The site on this target, a flagellin N-methylase from Bacteroidota, mixes acidic side chains and exposed backbone with hydrophobic patches. A binder has to cover the greasy surfaces while supplying partners for the polar groups it takes out of water.

Target sequence: MNDELKKILATAQSKRKENKLFLKKAGQQKNASLDKKFEHETNVFFEKHSCLDCANCCKTTSPIFRDVDIGRIAQHLHIKPGELVEKYLHLDEDGHYVLKKSPCPFLLDDNHCSIYSIRPQACREYPHTIRKNIYQIMDLTYRNSLICPAVATVIEKLKKEI

Starting minibinder, 90 residues: QSLLVYAKKRPKLYNKFKRIIRRVMRQAKYNDKLTDEKAKDILLERLNEAIIAYEDEDDEDEFVDVEYEDEEYEDELYEILEEITEEDLQ

Backbone model:
Amino acid sequence: MNDELKKILATAQSKRKENKLFLKKAGQQKNASLDKKFEHETNVFFEKHSCLDCANCCKTTSPIFRDVDIGRIAQHLHIKPGELVEKYLHLDEDGHYVLKKSPCPFLLDDNHCSIYSIRPQACREYPHTIRKNIYQIMDLTYRNSLICPAVATVIEKLKKEI
Amino acid sequence: QSLLVYAKKRPKLYNKFKRIIRRVMRQAKYNDKLTDEKAKDILLERLNEAIIAYEDEDDEDEFVDVEYEDEEYEDELYEILEEITEEDLQ
């Protein structure tokens, strides 16, 4: 992770209370204009940056693996779904299959994903800042702001639009 | 009353029920040793434990995300909560 991205995360981590309160207040409006603001700033961030420059989510956290994702990935690896679960996944307290360990076993040394084209839907959607009704996931957005420079940047920019 | 009706006014309890049902359904799917009968027993036990542990004040927290939804168990969740009553759990 380059120094610019490290500074972005450090800023978000120093502003935990402020950012959590901002997201709570923004989410209380429950309107579609918030969705558009998040989408715009997310797109702006990824015009300059790539997950290949960071991969912090792959190194430090896990996506949710839906049953459909498990079936697709197992087929690609030529193993049974139960074998995929036994080798790579465990069931968390929320009833979601997640990786047993970090960093992700499919993350390569150059930050590419070895299963990119068939990756879990959660990886396709990460960091979840481009979605309908984003107010429904403000706690997740807060938590992602502490690990993802894209989310940290979006929050910082939206706070300045008040 | 059904657990669905009971939980609709109690978002944190409803989310707890969703987690319990999802967890048991997935355990049963990937674990050949977990029979349908055992899975039902675990489900009823966990739902009852969640009801016993629930306090009305728990739902006063305004910073609550919706659960991440995968659609595979959505119909099962609704059907299970509609069918089970508080009297069934005792």

All structures and binding effects here are computed, not measured. The starting binder lays its second helix across target D67, P81, V85 and L91 to Y97, while an acidic loop reaches target Q136 to L140. Changed positions always belong to the binder.

## Design 1: positions 19 and 30

Computationally, the binder carrying R to Y at position 19 and Y to F at position 30 binds far more weakly than the start. In the starting helix, R19 forms a salt bridge with target D94, and Y30 hydrogen bonds to target D67. The changes remove a charge and a hydroxyl, but the variant cannot be placed reliably, and either could be responsible.

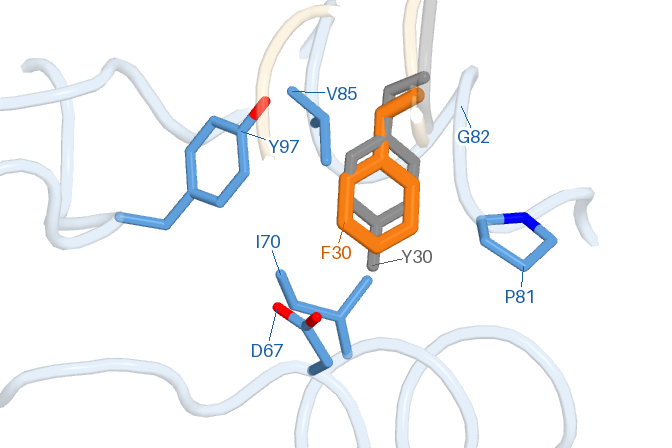
Y to F at position 30 near target D67, I70, P81 and V85, with the old side chain gray, the new one orange and target residues blue. Only one of the repeated predictions is pictured each time, with dashes for its possible hydrogen bonds; the text goes by what most predictions agree on, which may be fewer bonds.

## Design 2: positions 22 and 63

With R to Q at position 22 and F to V at position 63, the predicted grip is much looser. Helix residue R22 hydrogen bonds to target H96 and the D94 backbone, while loop residue F63 rests against target K24, M138 and D139. Both replacements are smaller and may fall short, though no dependable structure emerges to show this.

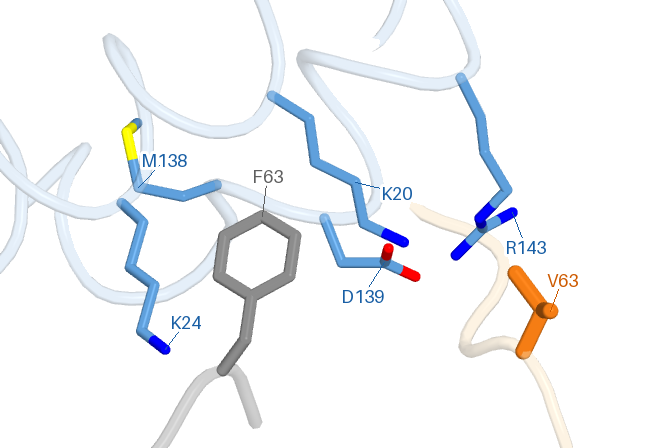
F to V at position 63 near target K24, M138 and D139, with the variant laid onto the earlier pose.

## Design 3: position 22

Checked in silico, R to K at position 22 looks like an upgrade, and it is carried forward. K22 holds none of arginine's contacts, and the binder's salt bridges to target D94 and D67 disappear. Binder D70 gains a hydrogen bond to target H96, but the contacts do not readily explain the improvement.

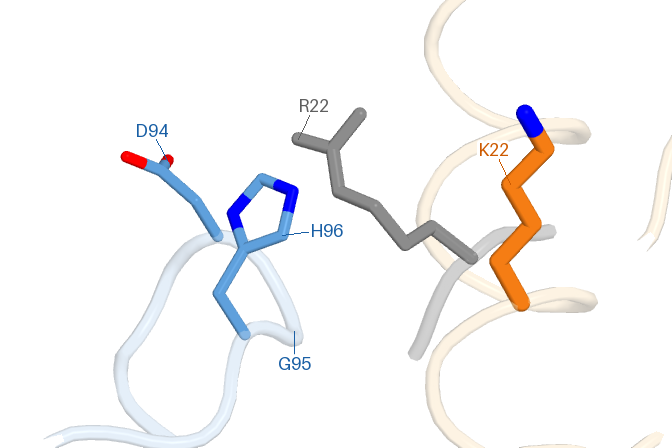
R to K at position 22 beside target D94, G95 and H96.

## Design 4: position 65

Against the best design so far, D to N at position 65 likely ties on binding. In this K22 background, loop residue D65 has no stable partner and asparagine only grazes target D139, so there seems little to lose. D65 stays.

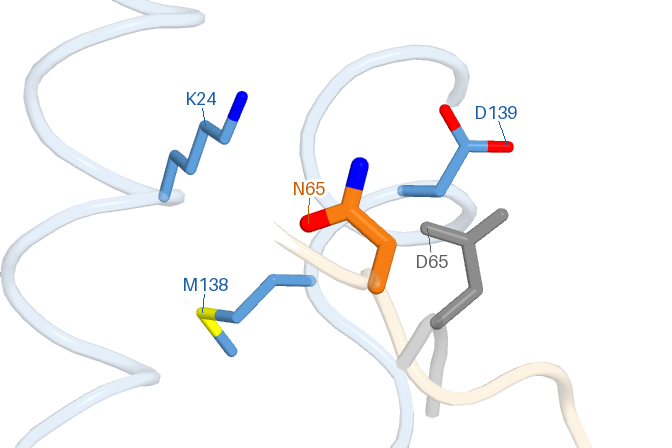
D to N at position 65 near target K24, M138 and D139, with the old binder laid onto the new pose.

## Design 5: positions 22 and 67

In this binder, K to R at position 22 with E to D at position 67 is predicted to boost binding, and both are kept. R22 regains its hydrogen bonds, and the salt bridges from binder R19 and R26 return. The shorter acid at position 67 is now the only difference from the start, so it appears useful, although its faint contact with target H96 hardly explains why.

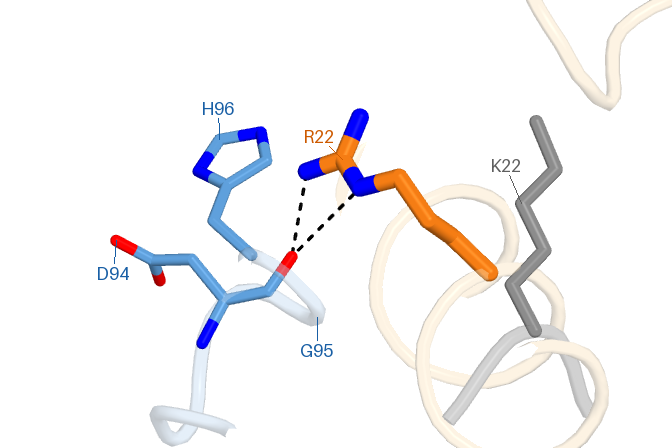
K to R at position 22 beside target D94, G95 and H96.

## Design 6: positions 22 and 30

The binder carrying R to Y at position 22 and Y to F at position 30 is computed to compare very unfavorably with the best design so far. Both original residues hydrogen bond to the target, and the variant finds no convincing placement. Since K22 is tolerated, losing arginine's contacts seems an incomplete explanation; tyrosine's bulk or the missing hydroxyl at 30 may matter.

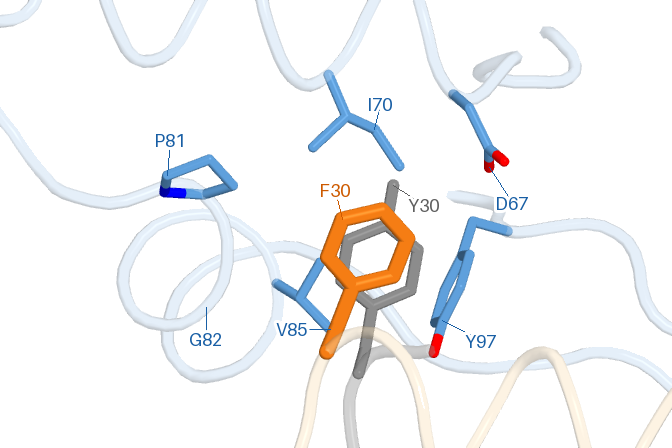
Y to F at position 30 near target D67, I70 and Y97.

## Design 7: positions 30 and 68

With Y to F at position 30 and Y to W at position 68, the modelled grip is far looser. F30 keeps its packing on target I70, P81, V85 and Y97 but cannot hydrogen bond to target D67. In the loop, Y68 touches target Q136, whereas W68 lies against target H128, R131, I137 and L140. Every F30 variant fares badly, which casts suspicion on the lost hydroxyl without isolating it.

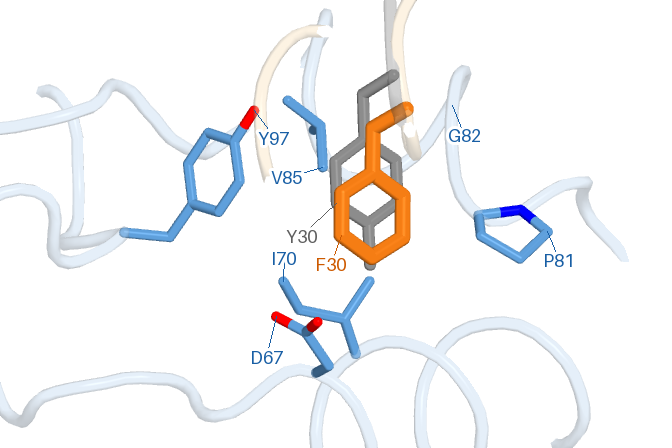
Y to F at position 30 among target D67, I70, P81, V85 and Y97.

## Design 8: position 65

In silico, D to N at position 65 looks like a downgrade on the current background. Here D65 hydrogen bonds to the backbone of target M138, D139 and L140, while N65 merely rests against D139. A carboxylate suits a run of backbone NH groups, which probably outweighs repulsion from target D139.

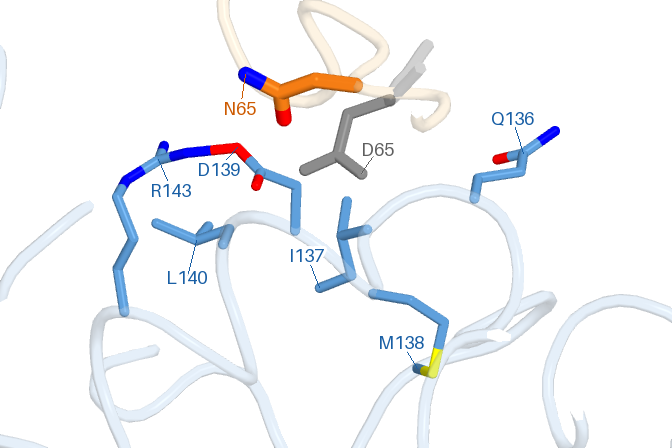
D to N at position 65 beside target M138, D139 and L140.

## Design 9: positions 63 and 69

Against the best design so far, F to A at position 63 with E to S at position 69 likely loses heavily. F63 covers target K20, K24, M138 and D139, and E69 forms a salt bridge with target R131. Neither small replacement holds a contact, and binder D65 also loses a backbone hydrogen bond, suggesting a less secure loop.

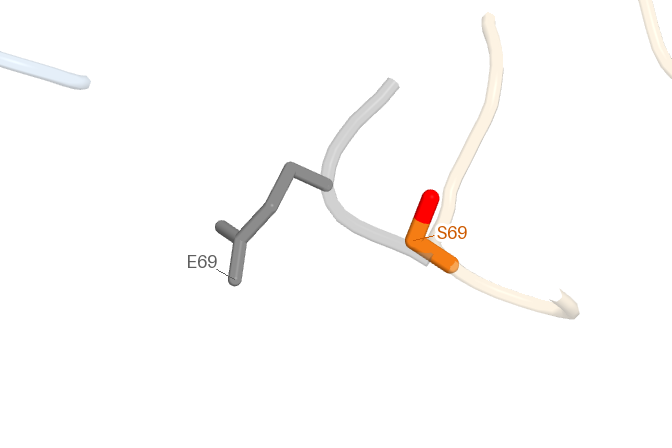
E to S at position 69, with the old binder laid onto the new pose and no target residue close enough to draw.

## Design 10: positions 62 and 69

Together, E to V at position 62 and E to D at position 69 are expected to reduce binding. Valine gives up a hydrogen bond to target Q28. D69 lies against target R66 and drops the R131 salt bridge, perhaps for lack of reach. Either loss could contribute.

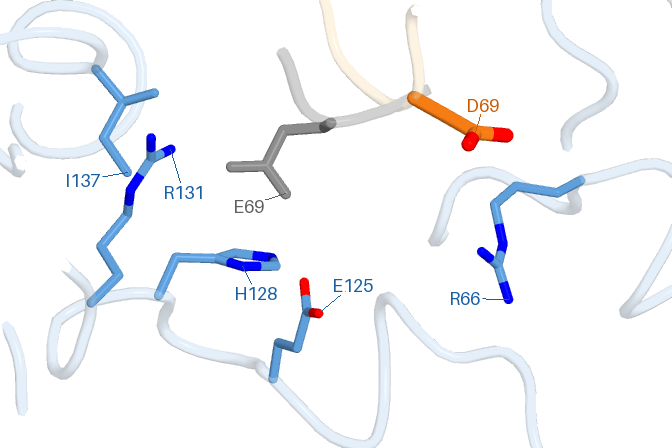
E to D at position 69 near target R66, E125 and R131.

## Design 11: positions 69 and 72

Computationally, the binder with E to D at position 69 and E to M at position 72 binds far less well than the best design so far. Position 69 again trades target R131 for R66. Loop residue E72 hydrogen bonds to the backbone of target D67 and V68, which methionine does not replace, and this may explain the steeper fall.

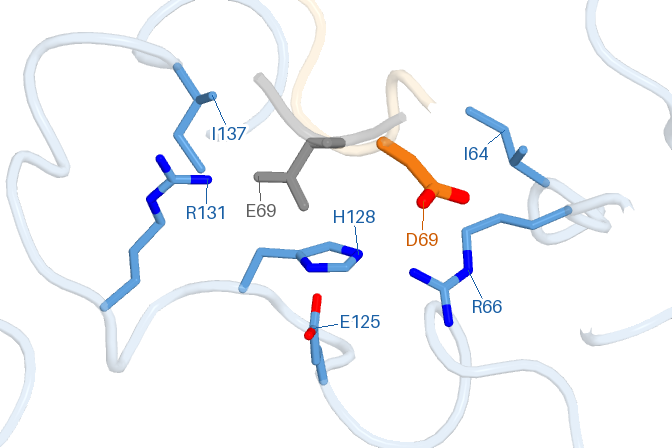
E to D at position 69 near target I64, R66 and R131.

## Design 12: positions 66 and 72

The predicted grip with V to P at position 66 and E to D at position 72 is much looser. Proline still touches target Q136 but loses the backbone hydrogen bond to it, plausibly because it has no NH to donate. The shorter D72 keeps its bond to the target D67 backbone and loses the one to V68.

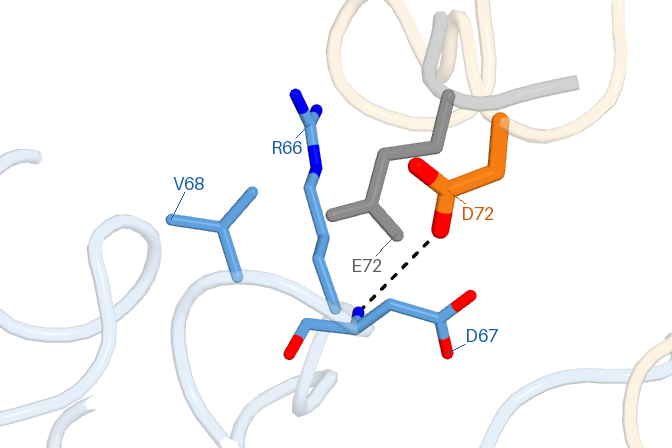
E to D at position 72 beside target R66, D67 and V68.

## Design 13: positions 19 and 23

Checked computationally, R to H at position 19 with R to W at position 23 looks like an improvement, and both are carried forward. H19 stays against target D94 without the salt bridge. W23 gives up arginine's hydrogen bond to the target D92 backbone but still covers L91 and G95. A broad ring may suit that leucine and flat glycine surface, though neither change is tested alone.

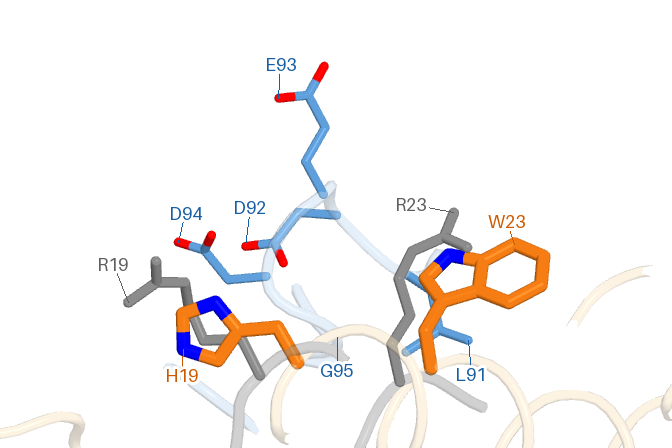
R to W at position 23 and R to H at position 19 along target L91 to G95.

## Design 14: position 65

Against the new best design so far, D to N at position 65 likely loses. Asparagine keeps the hydrogen bonds to the backbone of target M138 and D139 but misses L140. Aspartate thus seems preferable whenever this residue is seated against the target backbone.

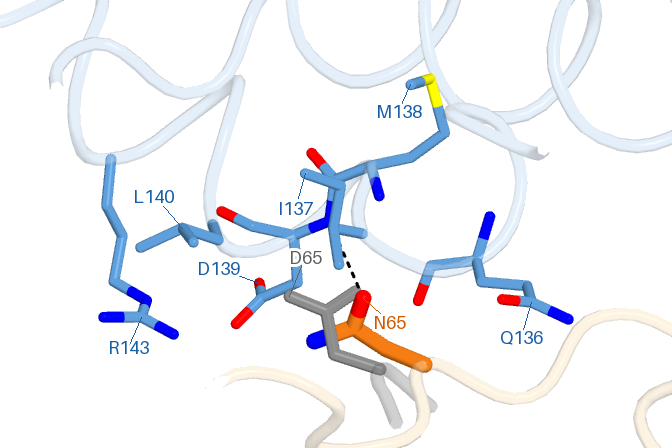
D to N at position 65 beside target I137 to L140.

## Design 15: positions 26 and 66

In this binder, R to L at position 26 with V to I at position 66 sharply reduces predicted binding. Helix residue R26 pairs with target D67, hydrogen bonds to the G95 backbone and lies on L91 and Y97; V66 sits against target Q136. Leucine cannot do the polar work, making it the likelier cause, but there is no trustworthy structure to check.

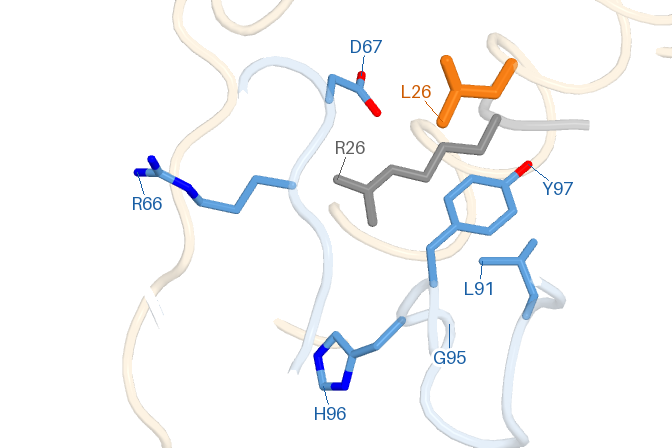
R to L at position 26 near target D67, L91, G95 and Y97.

## Design 16: positions 22 and 63

The binder carrying R to A at position 22 and F to Q at position 63 is computed to bind far more weakly, and its placement is uncertain. Alanine cannot make R22's bonds to the target D94 and G95 backbone, and glutamine puts a polar group where F63 covers target K24 and M138. Every replacement of F63 accompanies a large drop, always alongside another change.

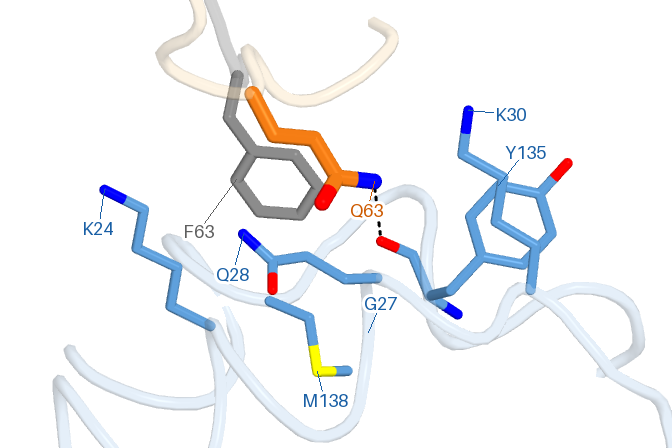
F to Q at position 63 near target K24, Y135 and M138.

## Design 17: positions 64 and 66

With V to L at position 64 and V to A at position 66, the predicted grip is about the same, and neither is kept. Both residues at 64 only brush target Q136. A66 preserves the backbone hydrogen bond to Q136, suggesting that the main chain matters most here. Binder Y30 loses its bond to target D67 without evident cost, so that bond may not always be essential.

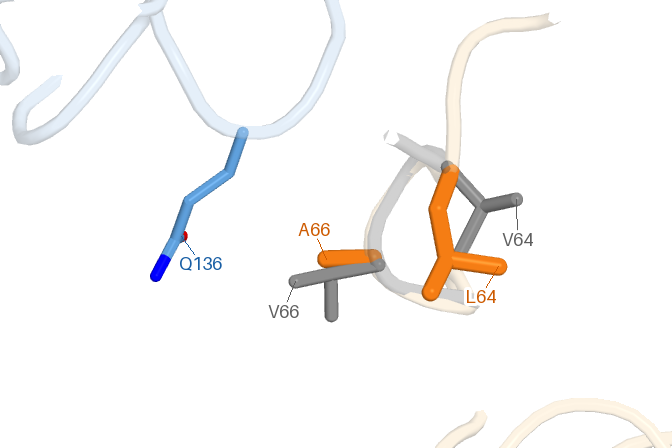
V to A at position 66 and V to L at position 64 beside target Q136.

## Design 18: position 27

In silico, Q to M at position 27 looks like a downgrade. Both residues lie on target L91, so the greasier side chain finds no new partner. One helical turn away, binder Y30 loses its contacts with target D67 and I70, but similar losses are tolerated in design 17, leaving the cause unclear.

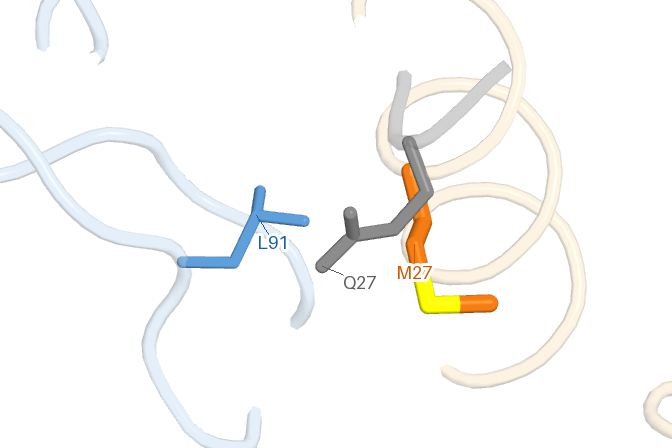
Q to M at position 27 against target L91.

## What the target wants

Design 13 is the best overall, with a confidently modelled interface and far better predicted binding than the start. It carries R to H at position 19, R to W at position 23 and E to D at position 67, where the aspartate now hydrogen bonds to target H96.

Final sequence: QSLLVYAKKRPKLYNKFKHIIRWVMRQAKYNDKLTDEKAKDILLERLNEAIIAYEDEDDEDEFVDVDYEDEEYEDELYEILEEITEEDLQ

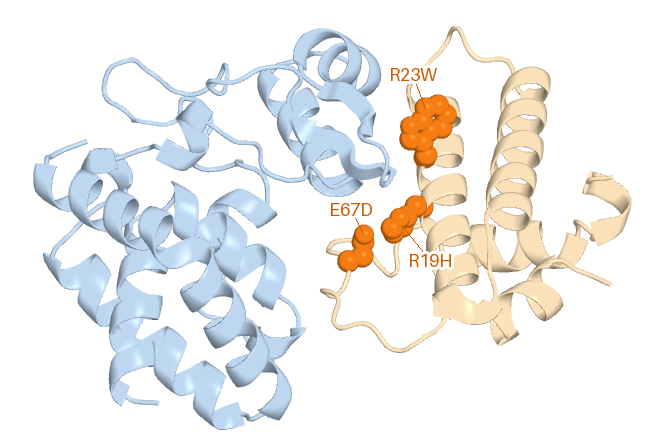
The final complex, with the target pale blue, the binder pale orange and side chains that differ from the start as orange spheres.

On the binder's helix, the predictions favor R26 to pair with target D67, Y30 to cover the patch around target P81 and V85, and W23 over target L91 and G95, together with H19. Position 22 does best with a long basic side chain, and position 27 prefers glutamine to methionine.

In the binder's loop, they favor aromatic F63 against target K24 and M138, D65 facing the target backbone from M138 to L140, and a backbone NH at 66 for target Q136. Aspartate suits position 67, while 69 and 72 do better as glutamate.

The changes to avoid, mostly judged in pairs, are removing the ring at 63, the charge at 26 or 65 or the hydroxyl at 30, placing proline at 66, and shortening the acids at 69 and 72.